The binder covered a largely helical surface of a hemerythrin-like domain-containing protein from Burkholderiales, where lysines and arginines lay among hydrophobic and small polar side chains.

Target sequence: MNIDKFKTDHVAILSGIQRLRDLTQLGVAASDEIATALVKFSTTIRLHLAAEDKFLYPSLEKSQDPQVVALSRRFENEMADIASRFMTFARNWNLGAKIAADFDGFRRAANLTLKPVWDRMQQENREFYPRIEAS

Starting minibinder, 73 residues: SQLEKDIEESVNKLAEEAAGFKKEDPGKTDEDLDKFIYEKIVDIILLYLLLDDEDPEKVKEYAKNLRKELLGE

At the start, binder helix 1 lay against target Val39, Lys40 and Thr43, while helix 2 ran from target Arg91 and Asn94 past Arg46 to Leu47 and Ala50. All structures and binding effects described here, however plausible, were computed and not measured. Each variant was built on and compared with the reference, meaning the best design up to that point, initially the starting sequence.

## Variant 1: D34G

Binder Asp34, in helix 2, rested against target Arg91 and hydrogen-bonded to Asn94. D34G was predicted to be strongly unfavorable for binding and was not kept. The variant could not be placed reliably on the target. Glycine presumably forfeited the side-chain contacts and may also have loosened the helix.

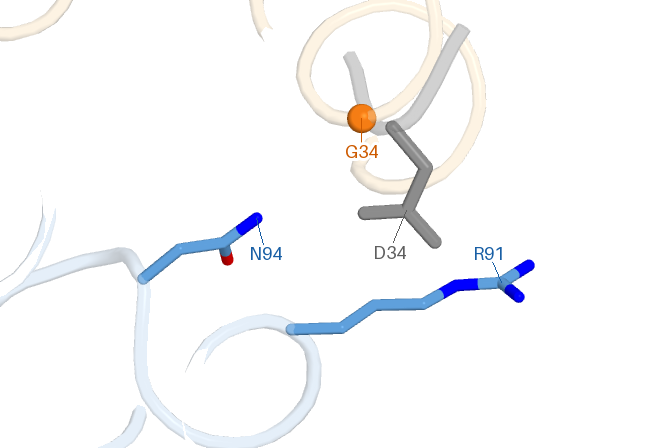
D34G beside target Arg91 and Asn94, with the old side chain in gray, the new residue in orange and the target residues in blue. These views use one predicted model apiece and draw its polar contacts as dashes; some don't hold up in repeat predictions, and the text doesn't count them.

## Variant 2: A15L/D34N

Binder Ala15, in helix 1, touched target Val39 and Lys40, and was replaced along with Asp34, the partner of target Arg91 and Asn94. With A15L/D34N in place, predicted engagement was far worse than for the reference, which stood. No dependable binding mode emerged. Leucine may have crowded helix 1, or asparagine may have lacked a charge useful near target Arg91.

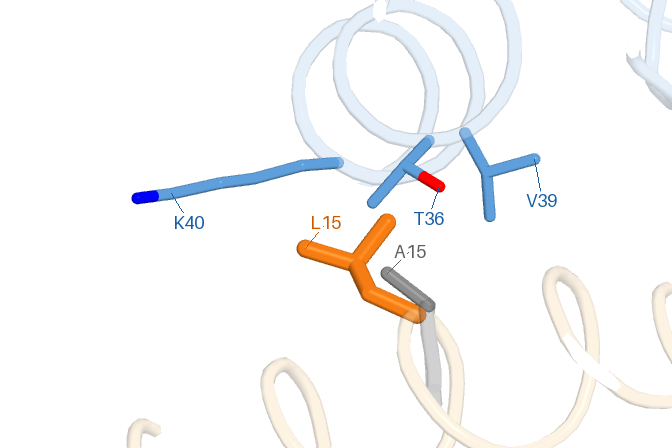
A15L near target Thr36, Val39 and Lys40, with the variant overlaid on the reference pose.

## Variant 3: D30G/D34Y

D30G/D34Y removed two acidic side chains from binder helix 2: Asp30, which grazed target Lys98, and Asp34, beside target Arg91 and Asn94. The computed effect was a large drop in engagement, and the pair was discarded. Its placement was uncertain. Every replacement of binder Asp34 removed a negative charge from a basic patch, a plausible common cause, though only D34G tested the position alone.

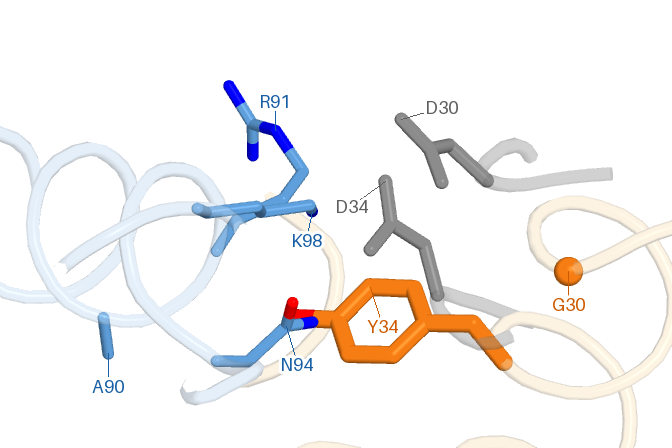
D30G/D34Y overlaid on the reference pose, with target Ala90, Arg91, Asn94 and Lys98.

## Variant 4: E39K/I45E

E39K/I45E also altered helix 2, where binder Glu39 had no lasting target contact and Ile45 sat against target Leu47 and Ala50. Relative to the reference, predicted affinity was lowered, and neither substitution was retained. The model gave no trustworthy contacts. A carboxylate on a hydrophobic patch would probably be costly, but the charge reversal at position 39 could have contributed.

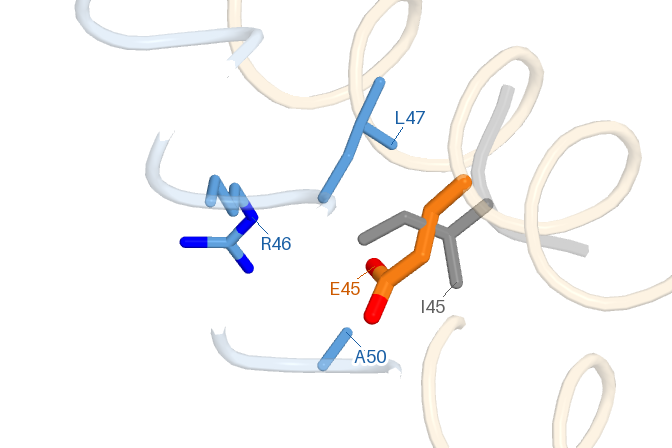
I45E beside target Arg46, Leu47 and Ala50.

## Variant 5: L33S/E54Y

Binder Leu33, in helix 2, contacted target Asn94 and Leu95, while binder Glu54, in the following loop, formed a salt bridge with target Lys54. L33S/E54Y was modelled as highly unfavorable and was dropped. No pose was well supported. The loss could have reflected reduced hydrophobic contact, the missing charge pair, or both.

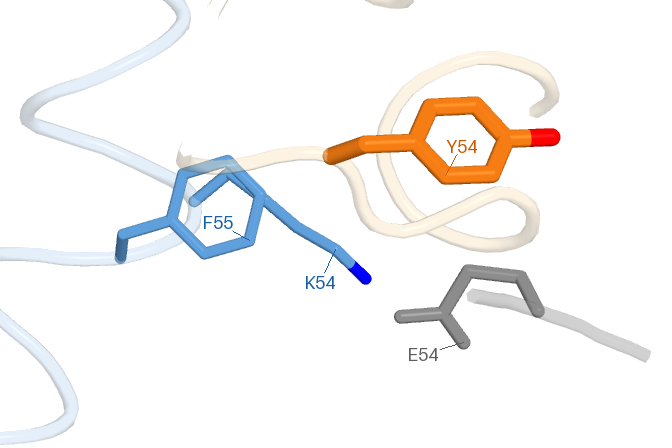
E54Y near target Lys54 and Phe55, with the variant superimposed on the reference pose.

## Variant 6: E54Y

Here binder Glu54, the salt-bridge partner of target Lys54, was replaced alone. With E54Y in place, the target was predicted to be engaged far less well, so glutamate stayed. The bound geometry was again unresolved. This substitution needed no help from L33S to do harm, probably because a neutral ring could not stand in for the acid.

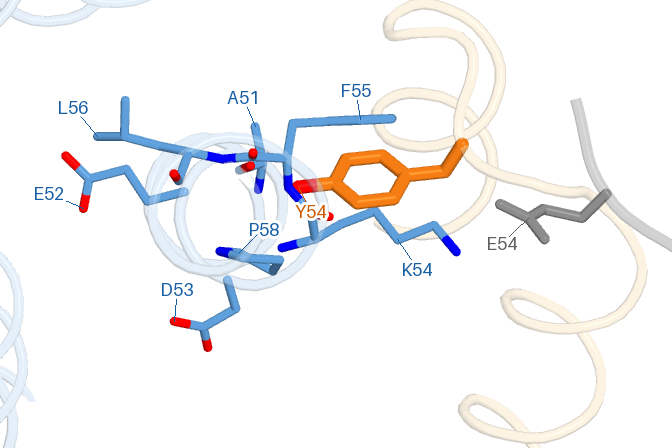
E54Y overlaid on the reference pose, near target residues including Ala51, Lys54, Phe55 and Pro58.

## Variant 7: I45Q/E54Q

I45Q/E54Q put glutamine in place of binder Ile45, on target Leu47 and Ala50, and binder Glu54, opposite target Lys54. Its effect on computed engagement was a steep reduction, leaving the reference unchanged. There was no reliable complex to inspect. Glutamine offered neither isoleucine's hydrophobicity nor glutamate's charge, and either deficit might have mattered.

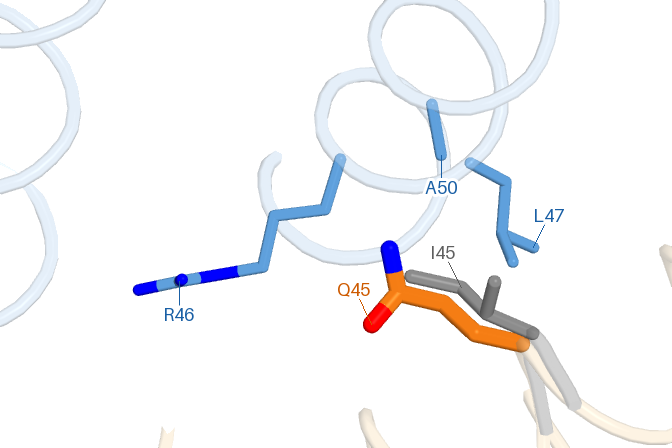
I45Q beside target Arg46, Leu47 and Ala50.

## Variant 8: I37A/I45V

I37A/I45V shortened binder Ile37, which leaned on target Asn94, and binder Ile45, which covered target Leu47 and Ala50. Predicted affinity fell far below that of the reference, and both isoleucines were kept. The variant had no convincing bound arrangement. Since both replacements were nonpolar, lost side-chain volume on helix 2 was a likely cause, though neither could be singled out.

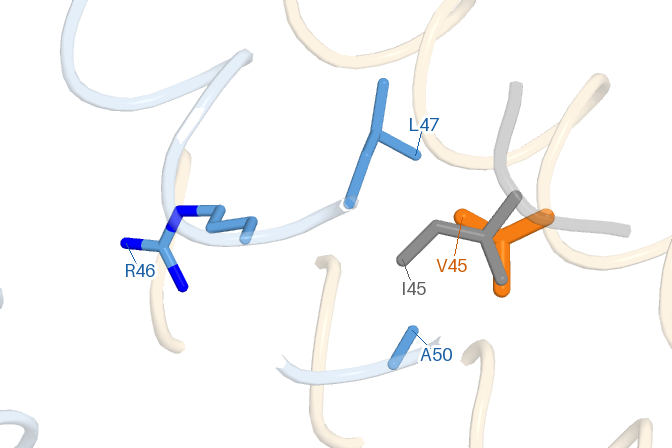
I45V beside target Arg46, Leu47 and Ala50.

## Variant 9: N12K

Binder Asn12, in helix 1, lay against target Lys40 and hydrogen-bonded to it. N12K was predicted to be very unfavorable for binding and was rejected. Its contacts could not be assigned with confidence. Exchanging a hydrogen bond for a like charge near target Lys40 may have been more than this particular interface could absorb.

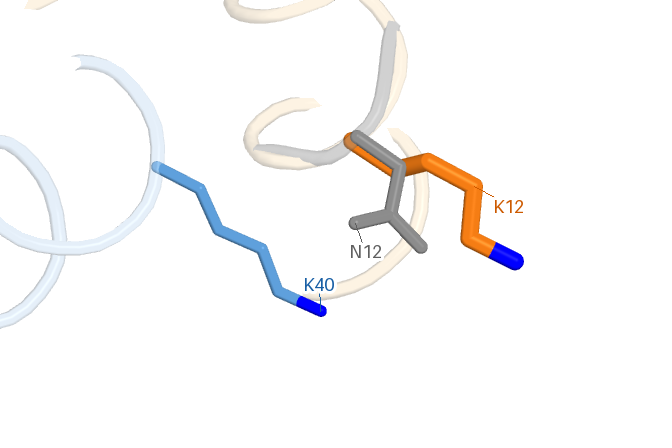
N12K near target Lys40, with the variant overlaid on the reference pose.

## Variant 10: I41Q

Binder Ile41, midway along helix 2, pressed against target Thr43 and Arg46. With I41Q in place, modelled engagement was far better, and this variant became the reference.

Gln41 preserved that packing and added hydrogen bonds to target Ser42, Thr43 and Arg46. Its amide, both a donor and an acceptor, probably satisfied polar groups that isoleucine had merely covered. Binder Ile45 also gained contact with target Arg46. On helix 1, binder Leu14 lost contact with target Thr43, as did binder Ala15 and Ala18 with target Val39.

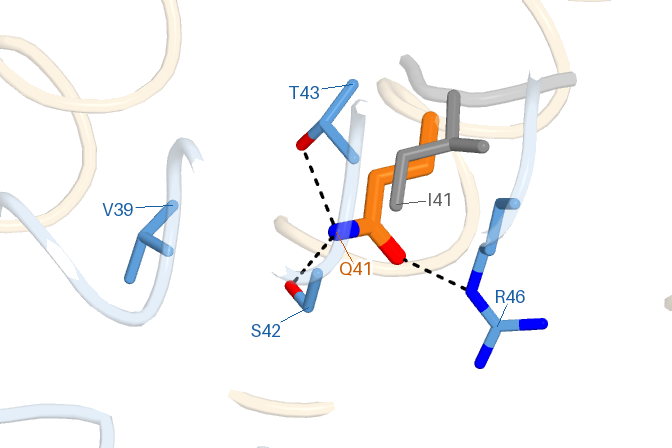
I41Q among target Val39, Ser42, Thr43 and Arg46.

## Variant 11: K22H/Y62E

Binder Lys22, in helix 1, touched target Leu95, and binder Tyr62, in helix 3, lay against target Lys54. The predicted effect of K22H/Y62E was improved engagement, and both substitutions joined I41Q in the reference.

His22 only brushed target Leu95, whereas Glu62 formed a salt bridge with target Lys54. The new charge pair was the likelier explanation, although neither substitution was tested alone.

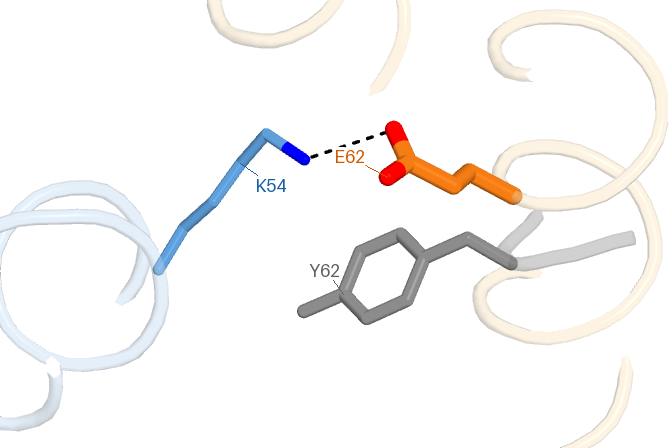
Y62E beside target Lys54.

## Variant 12: D52V/D53S

D52V/D53S changed binder Asp52, at the end of helix 2, and Asp53, in the adjoining loop, neither of which contacted the target consistently. Relative to the reference, computed affinity was greatly raised, and the pair was carried forward.

Val52 and Ser53 both settled against target Phe55. Binder Tyr38 gained a backbone hydrogen bond with target Arg46, and binder Leu66 reached target Lys54. Binder Tyr48 met target Ala51 but lost its hydrogen bond to target Lys5. Uncharged residues probably suited the phenyl ring better than strongly hydrated carboxylates, though their separate contributions were unknown.

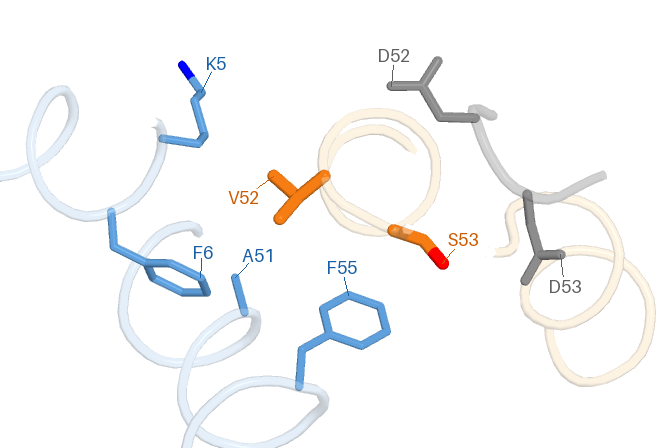
D52V/D53S near target Lys5, Phe6, Ala51 and Phe55, with the previous binder overlaid on the new pose.

## Variant 13: N12H/I45Y

Binder Asn12 hydrogen-bonded to target Lys40, and binder Ile45 now contacted target Arg46, Leu47 and Ala50. N12H/I45Y was predicted to be strongly unfavorable and was not adopted.

His12 maintained the hydrogen bond. Tyr45 still touched target Leu47 and Ala50 and bonded to the Ala50 backbone, but no longer packed against Arg46. Binder Tyr38 lost its backbone hydrogen bond with target Arg46, and binder Leu49 parted from target Ala50 and Ala51. These shifts suggested that tyrosine was too bulky, without excluding a cost from histidine.

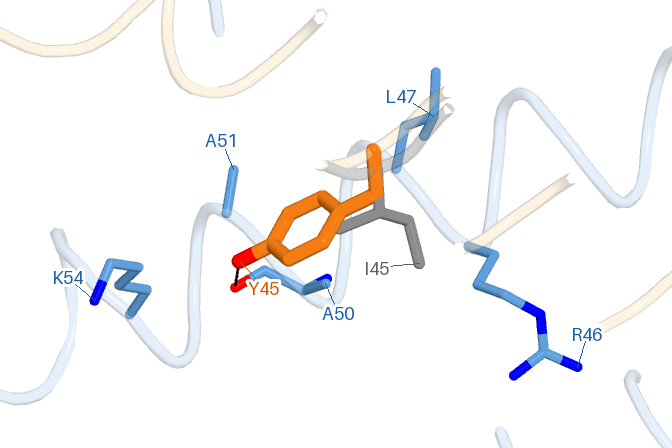
I45Y among target Arg46, Leu47, Ala50, Ala51 and Lys54.

## Variant 14: A15V

In the current reference, binder Ala15 touched target Val39 and Lys40. With A15V in place, the target was predicted to be engaged about as well as before, and alanine was retained.

Val15 additionally reached target Thr36. However, binder Val11 and Asn12 lost their interactions with target Lys40, and binder Ala18 left target Val39. The larger side chain apparently gained contact at its neighbors' expense.

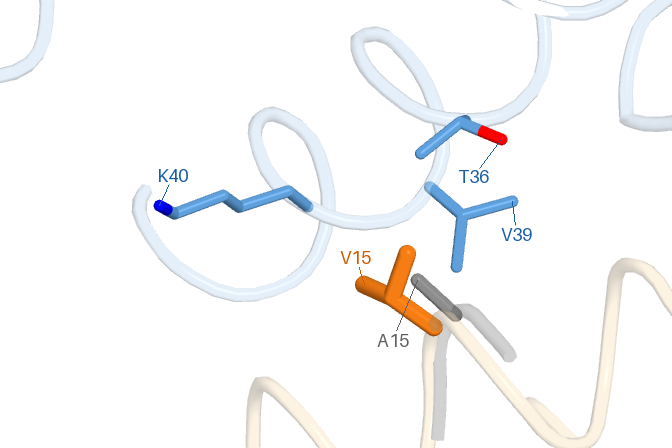
A15V beside target Thr36, Val39 and Lys40.

## Variant 15: T29S

Binder Thr29, in the loop before helix 2, made no persistent contact with the target. T29S left computed engagement comparable to the reference, which was unchanged. Ser29 likewise stayed clear of the interface, so this conservative substitution presumably had little to disturb.

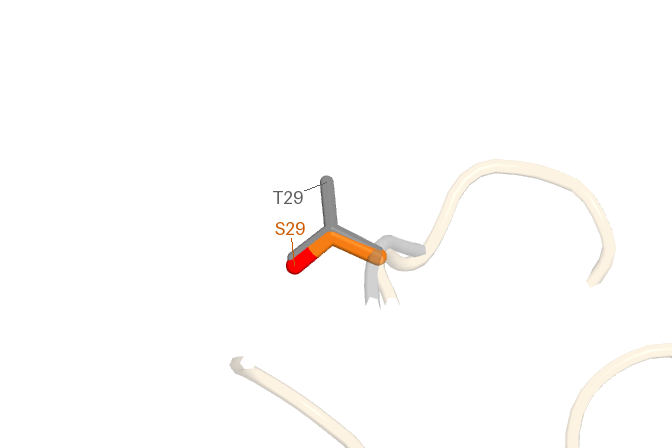
T29S, with no target residue near enough to be drawn.

## Variant 16: N12K/N65D

N12K/N65D replaced binder Asn12, hydrogen-bonded to target Lys40, and binder Asn65, a helix 3 residue with no regular target partner. Predicted affinity was neither appreciably raised nor lowered, and the reference stood.

Lys12 only skimmed target Lys40, and Asp65 formed no stable contact. N12K had been very costly in the prediction for variant 9. The interactions gained since then may have made the hydrogen bond dispensable, or N65D may have offset the added positive charge.

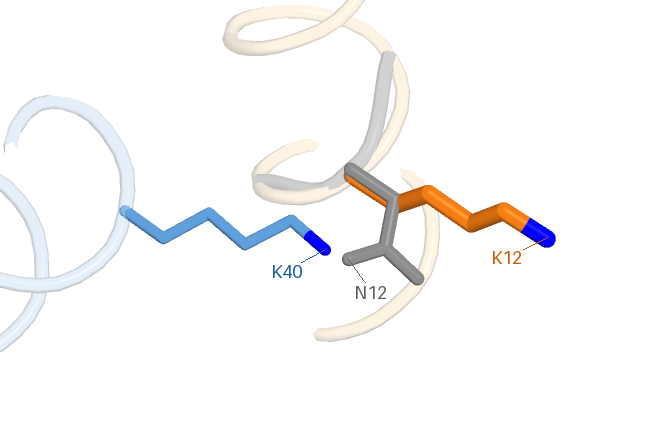
N12K beside target Lys40.

## The resulting design

The best design was variant 12, carrying K22H/I41Q/D52V/D53S/Y62E. It was predicted to bind far better than the start, with a confidently modelled interface.

Final sequence: SQLEKDIEESVNKLAEEAAGFHKEDPGKTDEDLDKFIYEKQVDIILLYLLLVSEDPEKVKEEAKNLRKELLGE

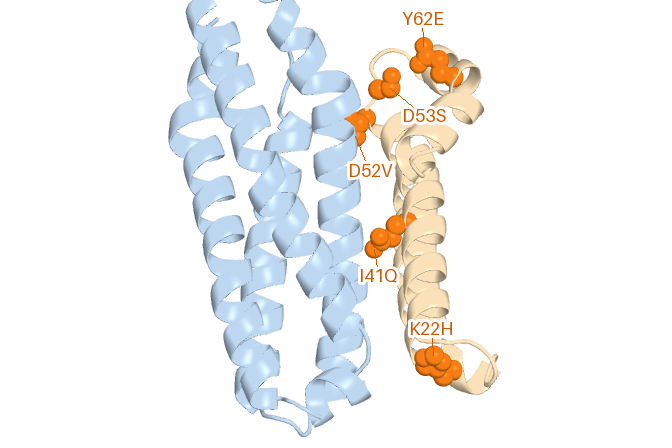
The final complex, with the target in pale blue, the binder in pale orange and side chains that differ from the start as orange spheres.

The predictions favored an interface carried by binder helix 2, with polar and nonpolar side chains matched to each patch. The clearest gain from a single substitution came from glutamine at position 41, hydrogen-bonding to target Ser42, Thr43 and Arg46. Nearby, binder Ile44, Ile45, Tyr48 and Leu49 covered the hydrophobic stretch around target Leu47, Ala50 and Ala51, and the uncharged Val52 and Ser53 were favored as a pair against target Phe55. Acids appeared to suit the basic ends of the site: binder Asp34 by target Arg91 and Asn94, and glutamate near target Lys54, supplied by binder position 54 at the start and position 62 in the final model.

The predictions argued against removing those acids or keeping both aspartates beside target Phe55. Every variant replacing binder Ile45 with a charged, polar, smaller or aromatic residue fared worse, although each carried a second substitution. On helix 1, a small residue at position 15 and asparagine at position 12 remained the safest choices, with lysine opposite target Lys40 tolerated only in the improved design and alongside N65D.